# Reading a minibinder's interface with MraZ

The target is MraZ, a transcriptional regulator from Nocardioides sp.; the sequence shown may represent one domain of the protein. The binding site brings together its N-terminal loop, a pair of strands with the turn between them, and a helix leading into the C-terminal tail.

Target sequence: MNFLGTYTPKLDEKGRLFLPAKFRDRLAEGLVVTQGQENCLVVWPTDVFMEEARRAQATPMTVRGARDYARVLFAGADEGALDKQGRINIAAPLREYAALDREVVVIGVMDRIEIWDPVRWREYSAGAQAKFAELDEQPAHTSG

Starting minibinder, 63 residues: SDEFEEIAELMRKLAKEGKSLKEIFKALIKAGYDVNPYQFFRMIQYLAERDPEFKKYLEEILK

This is the structural model for those sequences.
Amino acid sequence: MNFLGTYTPKLDEKGRLFLPAKFRDRLAEGLVVTQGQENCLVVWPTDVFMEEARRAQATPMTVRGARDYARVLFAGADEGALDKQGRINIAAPLREYAALDREVVVIGVMDRIEIWDPVRWREYSAGAQAKFAELDEQPAHTSG
Amino acid sequence: SDEFEEIAELMRKLAKEGKSLKEIFKALIKAGYDVNPYQFFRMIQYLAERDPEFKKYLEEILK
């Protein structure tokens, strides 16, 4: 099952939040929370994390960005599970890394979930929207 | 079938047809997928990491 959509749940005082119901089945067998390169958090099904870890280890460390990506991916990785109510618990160091407070943005990104501070999300998604607006029509296709 | 697989197949197909990234995004929206520009770029990154032909397509159109 893939993760799609954008949601704005609330983080409680104990660092827990409800994930959207449609995301929960894919996480039922375990999950890993990691740091994201853009100071967000990434939530992985355990099997997907293990595949990504294998890919990261196979990338030569001389490749620009590969060392930084591997550091972010493995540093602070926290194995967990949904509780019976469908909540994820986010450890304090990870909440600090992503500057999470009560309001968060949860987005599905195909095989993983990202958790964002709303201010960082607005800034980063505005940048993505600007990049999208600057894309050219490619000369290799016909006008339609 | 799995939405992820459907999206990936559509993106690969349109890339092989020479469509622009804007055309691919519009096709995803027309198909009814809930995708914003950030999610779209993450999908592009996901495919480029796993599909060498898609990676070459990106390198050619972003020059």
């Amino acid at each position: 099952m893939n993760f799609l959509g954008t949601y704005t749940p609330k983080l409680d005082e104990k660092g827990r939040l409800f994930l959207p119901a449609k995301f929960r089945d894919r996480l039922a067998e375990g999950l890993v929370v990691t740091q994201g390169q853009e100071n967000c958090l990434v939530v992985w099904p355990t099997d997907v994390f293990m595949e990504e870890a294998r890919r990261a280890q196979a990338t030569p460390m001389t490749v620009r960005g590969a060392r930084d990506y591997a550091r972010v991916l493995f540093a602070g990785a926290d194995e967990g599970a949904l509780d019976k109510q469908g909540r994820i618990n986010i450890a304090a160091p990870l909440r600090e890394y992503a500057a999470l407070d009560r309001e968060v943005v949860v987005i599905g990104v195909m095989d993983r979930i990202e958790i964002w501070d709303p201010v960082r999300w607005r800034e980063y998604s505005a940048g993505a929207q600007a990049k999208f607006a600057e894309l050219d029509e490619q000369p290799a296709h016909t006008s339609g | 079938s799995d939405e992820f697989e459907e999206i990936a197949e559509l993106m690969r197909k349109l890339a092989k047809e020479g469509k622009s990234l804007k055309e691919i995004f519009k096709a995803l929206i027309k198909a009814g997928y809930d995708v914003n520009p950030y999610q779209f770029f993450r999908m592009i990154q996901y495919l480029a990491e796993r599909d060498p032909e898609f990676k070459k397509y990106l390198e050619e159109i972003l020059k």

All structures and binding effects here come from computer models of the interface, not from measurements.

At the start, the binder's second and third helices meet target F132 and L135, while its first and third helices meet target M110. Target residues are always labelled as such, and all others belong to the binder. Each mutant is made from, and compared with, the working design, meaning the best design so far.

## 1. F4V and Y46W

Q: What happens when F4V shrinks a side chain in the first helix and Y46W enlarges one in the third?

A: Predicted affinity rises, and both replacements enter the working design. V4 keeps the contacts with target N2 and M110. W46 still lies against target M110 and D111 and adds a hydrogen bond to the latter, which also gains a salt bridge from R50. These polar contacts may explain the improvement, though neither replacement is tested alone.

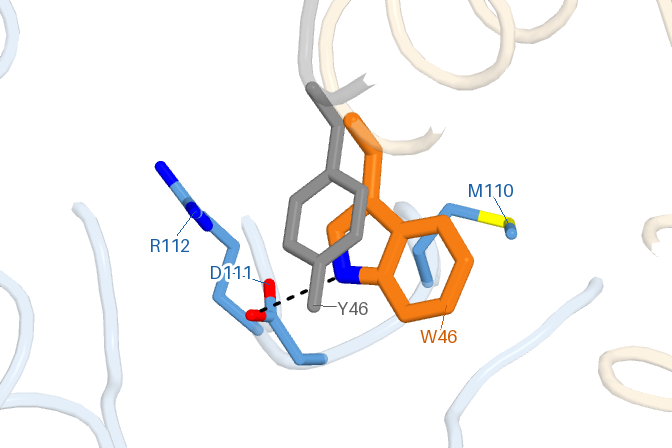
Y46W beside target M110, D111 and R112, with the old side chain gray, the new one orange and target residues blue. Dashes in these pictures mark polar contacts in a single prediction; a bond that most other predictions lack is treated as absent in the text.

## 2. S20Y, D34L, F41W and M43W

Q: How do two loop replacements, S20Y and D34L, fare with F41W and M43W in the third helix?

A: The combination is predicted to be severely damaging and is dropped. In the working design, S20 hydrogen-bonds to the backbone of target E137, F41 sits among target A128, K131, F132 and L135, and M43 meets target M110. Tryptophans might crowd these sites, but the mutant cannot be placed reliably enough to tell.

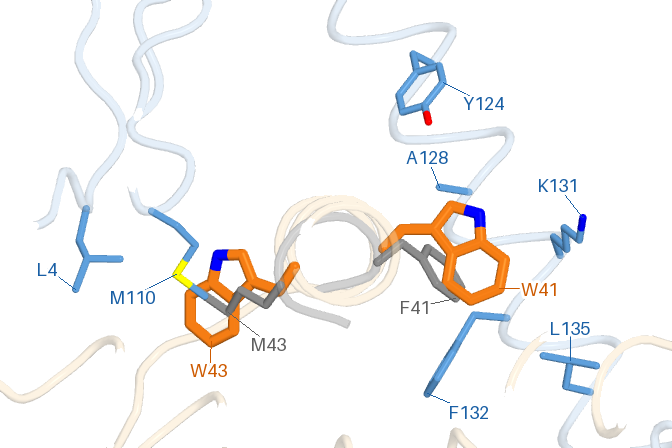
F41W and M43W, with target residues including M110, F132 and L135.

## 3. L21Y and M43Y

Q: Do tyrosines suit the second and third helices, as L21Y and M43Y?

A: This mutant comes out behind in the prediction and is set aside. L21 and M43 make nonpolar contacts with target L135 and M110, respectively. A rigid ring tipped with a hydroxyl may fit less well at either, although the new binding arrangement is uncertain.

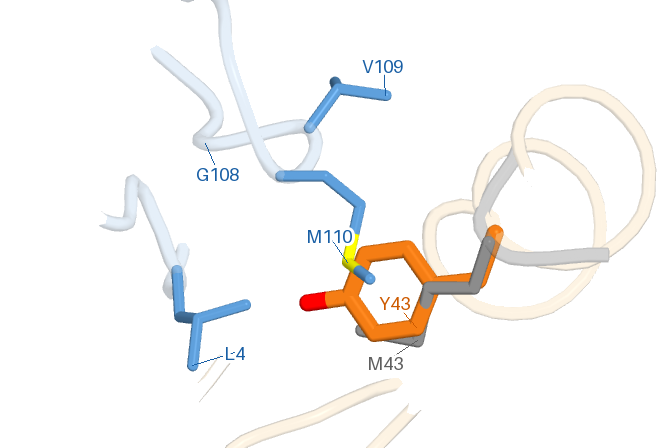
M43Y near target L4, G108, V109 and M110.

## 4. D34N and F41M

Q: What if D34N removes a loop charge while F41M swaps a ring for a flexible chain?

A: The predicted effect is negative, so neither stays. D34 only grazes the target's N-terminal loop, whereas F41 rests against its helix and tail. Losing the ring is the likelier cause, but there is no dependable model of this complex to check.

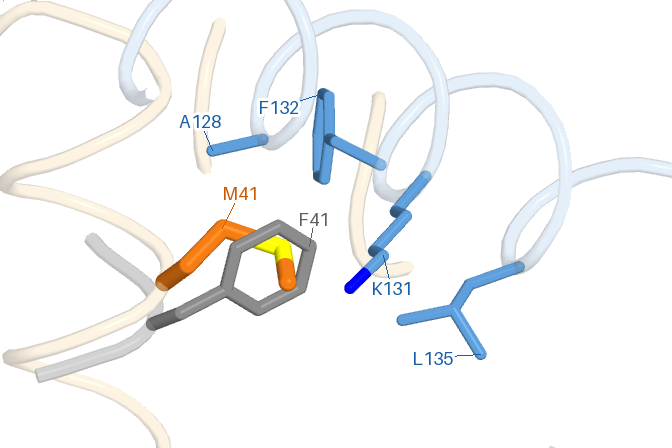
F41M beside target A128, K131, F132 and L135.

## 5. E3H and F40I

Q: What follows from E3H in the first helix and F40I in the third?

A: Predicted affinity falls sharply, and the working design stands. E3 touches target L4 and forms a salt bridge with target K22, while F40 meets target F132. The pair gives up both a negative charge and an aromatic contact. Either loss could matter, and the mutant's position on the target is unresolved.

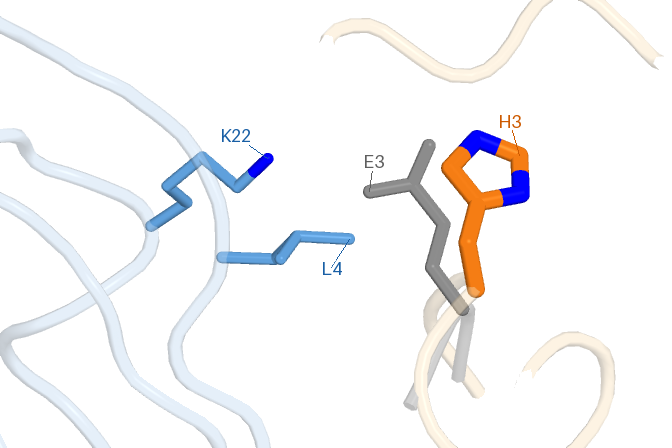
E3H with target L4 and K22.

## 6. R42E

Q: What does reversing a third-helix charge with R42E do?

A: It is predicted to be tolerated, with no clear gain, and is not adopted. R42 pairs with target E114 but lies near the positive target R112. E42 pairs with target R112 instead and keeps the contact with target V109. Trading one salt bridge for another plausibly evens out.

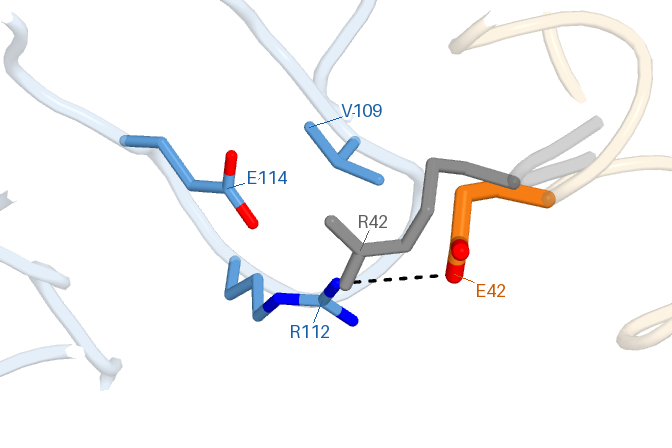
R42E among target V109, R112 and E114.

## 7. F25I, P37L and Q39W

Q: How does F25I in the second helix combine with P37L and Q39W in the third?

A: The trio comes out behind in the prediction and is discarded. I25 and L37 still reach target F132, but L37 lacks proline's contact with target A128. W39 gains contacts with target L4 and M110, keeping the backbone hydrogen bond to target G108 but losing the one to target G5. Binder K22 also loses its hold on target A133, so the cost may be spread across the interface.

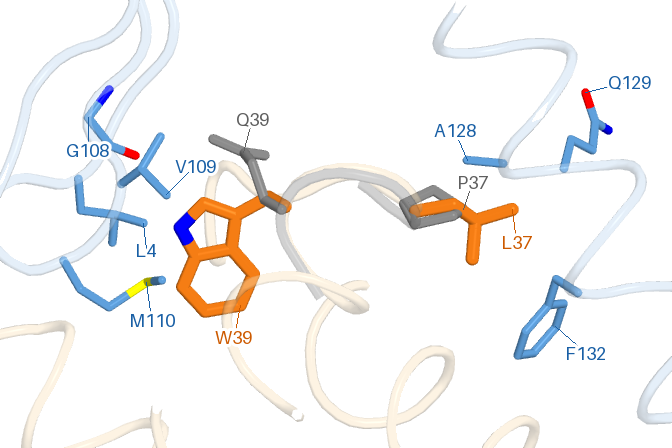
Q39W and P37L, with target residues including L4, G108, A128 and F132.

## 8. D2T, Y33F and R42E

Q: What happens when the loop replacements D2T and Y33F accompany R42E?

A: Predicted affinity holds about level, and the working design is unchanged. T2, like D2, only brushes the target's N-terminus, while F33 gains a contact with target L4. E42 pairs with target R112 but sits near the negative target E114, and W46 packs less against target D111. Gains and losses may cancel.

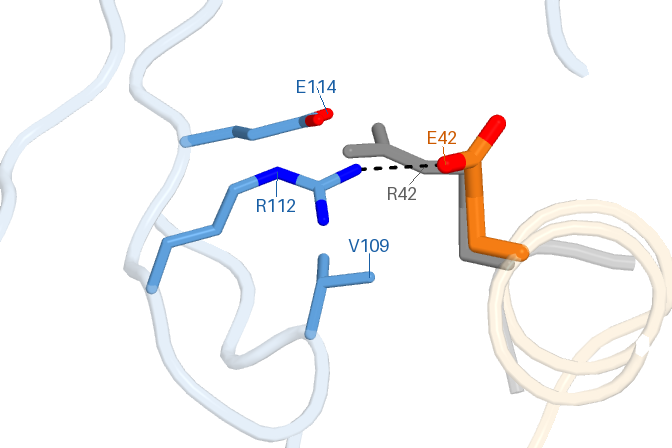
R42E beside target V109, R112 and E114.

## 9. F41V

Q: How does a small, branched side chain fare in the third helix, with F41V alone?

A: The replacement is predicted to be damaging, so F41 stays. No trustworthy arrangement emerges, but valine is probably too short to span the surface around target F132 and L135. The tryptophan and methionine mutants, though they carry other replacements, also fit a preference for phenylalanine's size and shape.

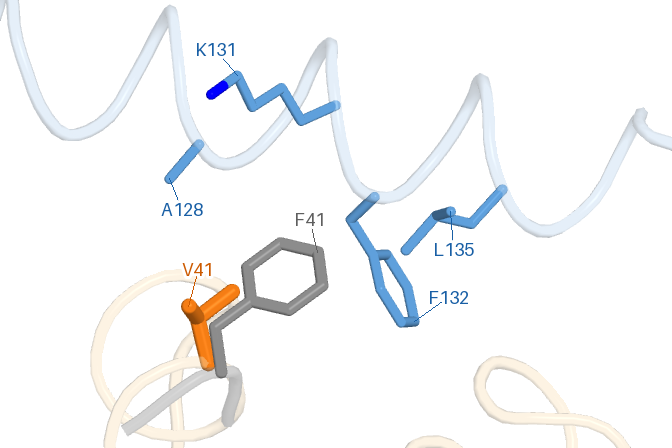
F41V facing target A128, K131, F132 and L135.

## 10. E23Q and P37F

Q: What comes of E23Q in the second helix together with P37F?

A: Predicted affinity falls, and the pair is left out. E23 merely skims the target's tail, while P37 sits against target A128, Q129 and F132. Proline is compact and suits the start of a helix, which may be why both mutants that replace it lose ground. Where the new ring would lie is unclear.

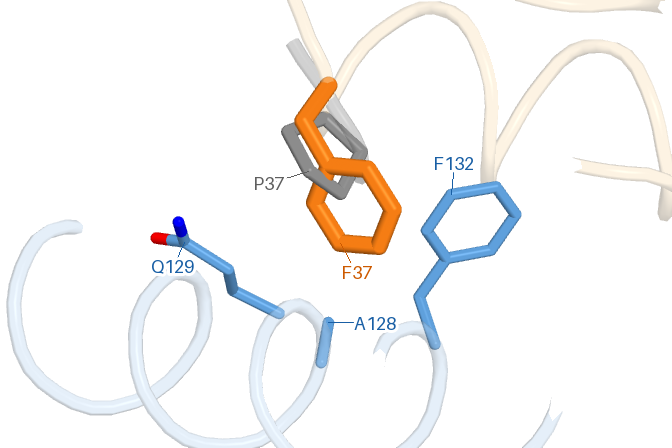
P37F near target A128, Q129 and F132.

## 11. Q39V

Q: What if Q39V puts a short nonpolar side chain in the third helix?

A: This is predicted to be advantageous, and V39 joins the working design. Q39 hydrogen-bonds to the backbone of target G5 and G108, whereas valine makes only glancing contact with target L4 and G108. The contacts do not explain the gain. Perhaps a small residue fits more easily and avoids the cost of stripping water from an amide.

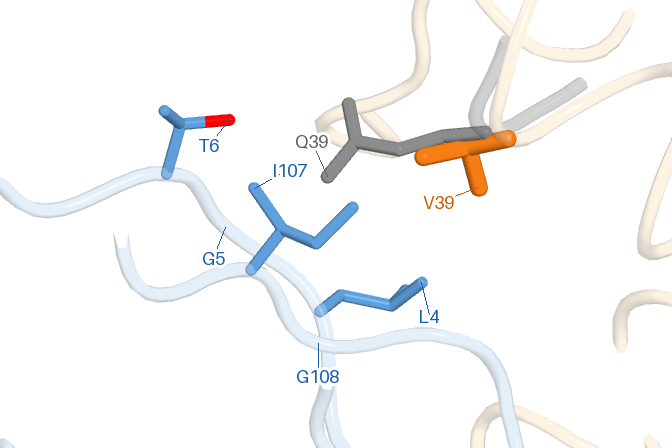
Q39V with target L4, G5, T6, I107 and G108.

## 12. R42E and M43F

Q: With V39 in place, how do the neighbouring replacements R42E and M43F fare?

A: The mutant comes out ahead in the prediction, and both carry forward. E42 switches its salt bridge from target E114 to target R112, F43 takes over the contact with target M110, and Y38 reaches target Y124. R42E's earlier neutrality hints that the ring helps, but the background has changed too, so the credit remains open.

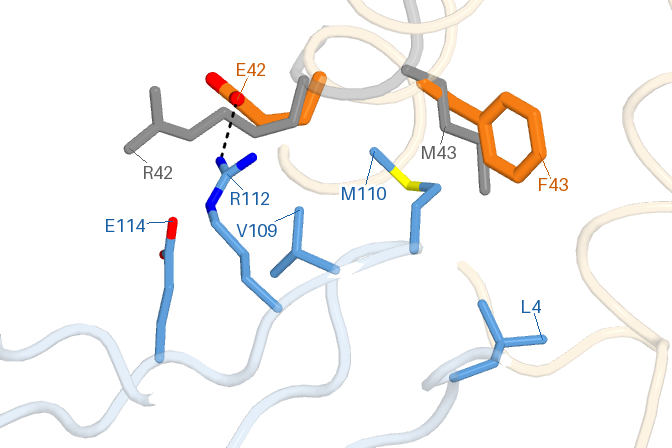
R42E and M43F near target V109, M110, R112 and E114.

## 13. L21Y

Q: What does L21Y do by itself?

A: Its predicted effect is negative, and L21 remains. Both side chains touch target L135, so the contacts offer no clear reason. Leucine may simply match this nonpolar neighbour better than a larger, partly polar ring. This replacement could also account for the outcome of mutant 3.

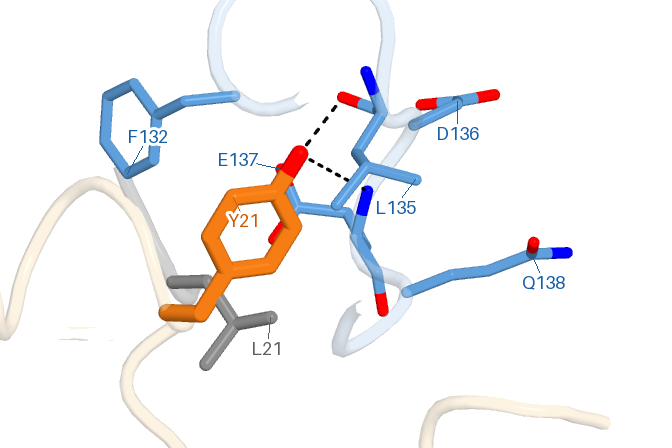
L21Y beside target F132, L135 and adjoining tail residues.

## 14. E23Q

Q: And what of E23Q alone, which turns an acid into an amide?

A: Predicted affinity is essentially unchanged, and the replacement is not taken up. A faint contact with target E137 disappears, suggesting that this position contributes little at the interface. That makes P37F the likelier source of the loss in mutant 10.

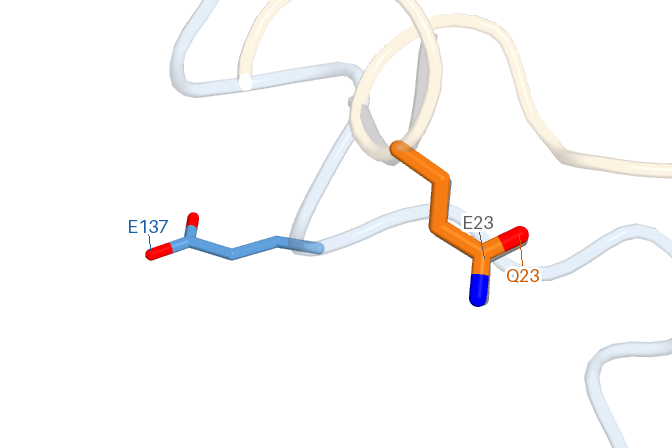
E23Q near target E137.

## 15. A15S

Q: Does adding a hydroxyl to the first helix with A15S matter?

A: It is predicted to be tolerated without benefit, so A15 stays. Neither alanine nor serine makes lasting contact with the target, consistent with a small change away from the interface.

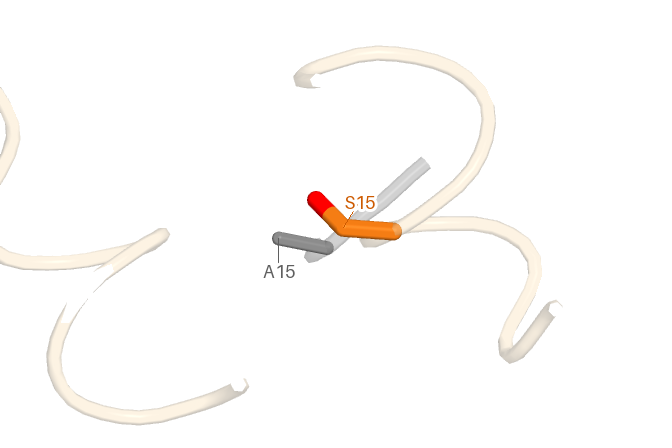
A15S, with no target residue close enough to be drawn.

## 16. D2T, F43M and R50N

Q: What results from D2T near the N-terminus, with F43M and R50N in the third helix?

A: The predicted effect is positive, and all three enter the working design. Unlike D2, T2 hydrogen-bonds to the backbone of target M1, a residue that V4 and W46 now touch as well. M43 keeps the contact with target M110. N50 gives up a salt bridge with target D111 but also removes a positive charge near target R55. Engaging the target's N-terminus and easing repulsion may both contribute.

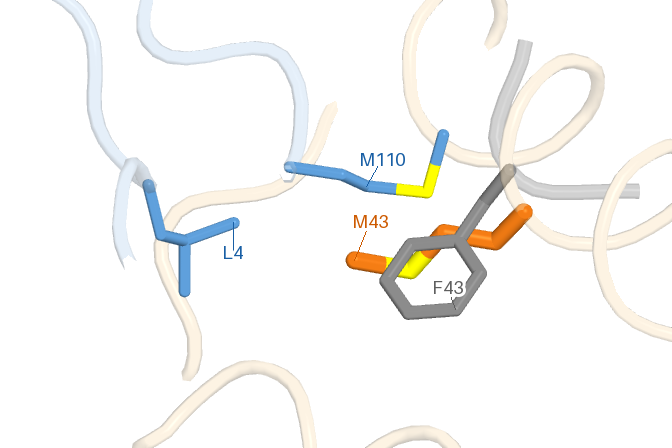
F43M with target L4 and M110.

## 17. A8L, E23Q, L28I and W46Y

Q: How do A8L, E23Q, L28I and W46Y, spread over three helices, act together?

A: Predicted affinity rises, and all four are kept. L8 now brushes target M1, Q23 stays at the fringe of the tail, and I28, like L28, does not engage the target. Y46 preserves tryptophan's contacts with target M1 and M110, while T2 adds packing against target M1. A closer fit there is plausible, but no single replacement can claim the gain.

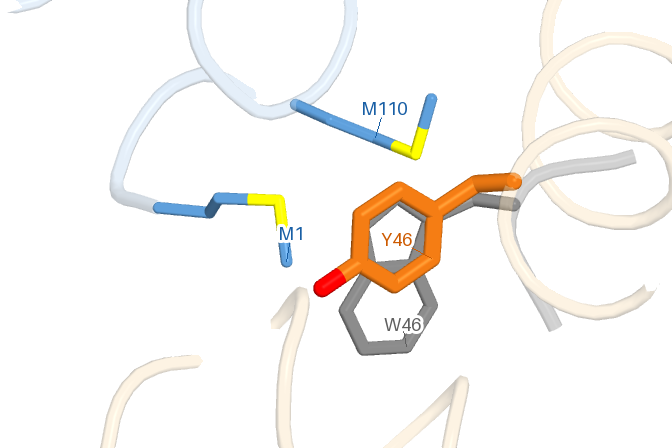
W46Y beside target M1 and M110.

## The resulting design

Mutant 17 is the best overall: STEVEEILELMRKLAKEGKSLKQIFKAIIKAGYDVNPYVFFEMIQYLAENDPEFKKYLEEILK

It comes out far ahead of the start in the prediction, with a confidently modelled interface. It carries D2T, F4V, A8L, E23Q, L28I, Q39V, R42E and R50N, while positions 43 and 46 have returned to their starting residues.

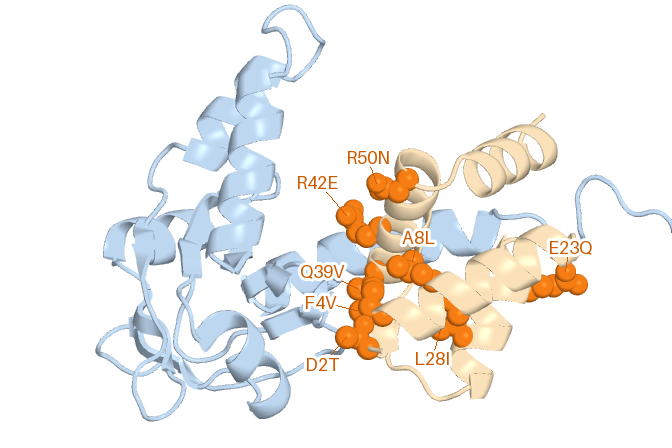
The final complex, with the target pale blue, the binder pale orange and side chains that differ from the start as orange spheres.

## What MraZ wants from a binder

The predictions favor a closely fitted nonpolar surface around target F132 and L135, supplied by L21, F25, P37, F40 and F41. Single replacements support leucine at 21 and phenylalanine at 41; evidence for the rest comes from combinations. Around target M1 and M110, the favored designs carry threonine at 2, valine at 4, methionine or phenylalanine at 43, and an aromatic residue at 46. At 39, compact valine is preferred to glutamine.

Polar contacts complete the modelled interface: E3 with target K22, Y38 with target E114, and binder S20, K22 and K26 with the target's tail. Position 42 accepts either arginine or glutamate, since the target offers a partner for each.

The predictions argue against tyrosine at 21 and valine at 41. More tentatively, they also disfavor enlarging P37, putting tryptophan at 39, 41 or 43, and giving up the charge at 3 or the rings at 25 and 40.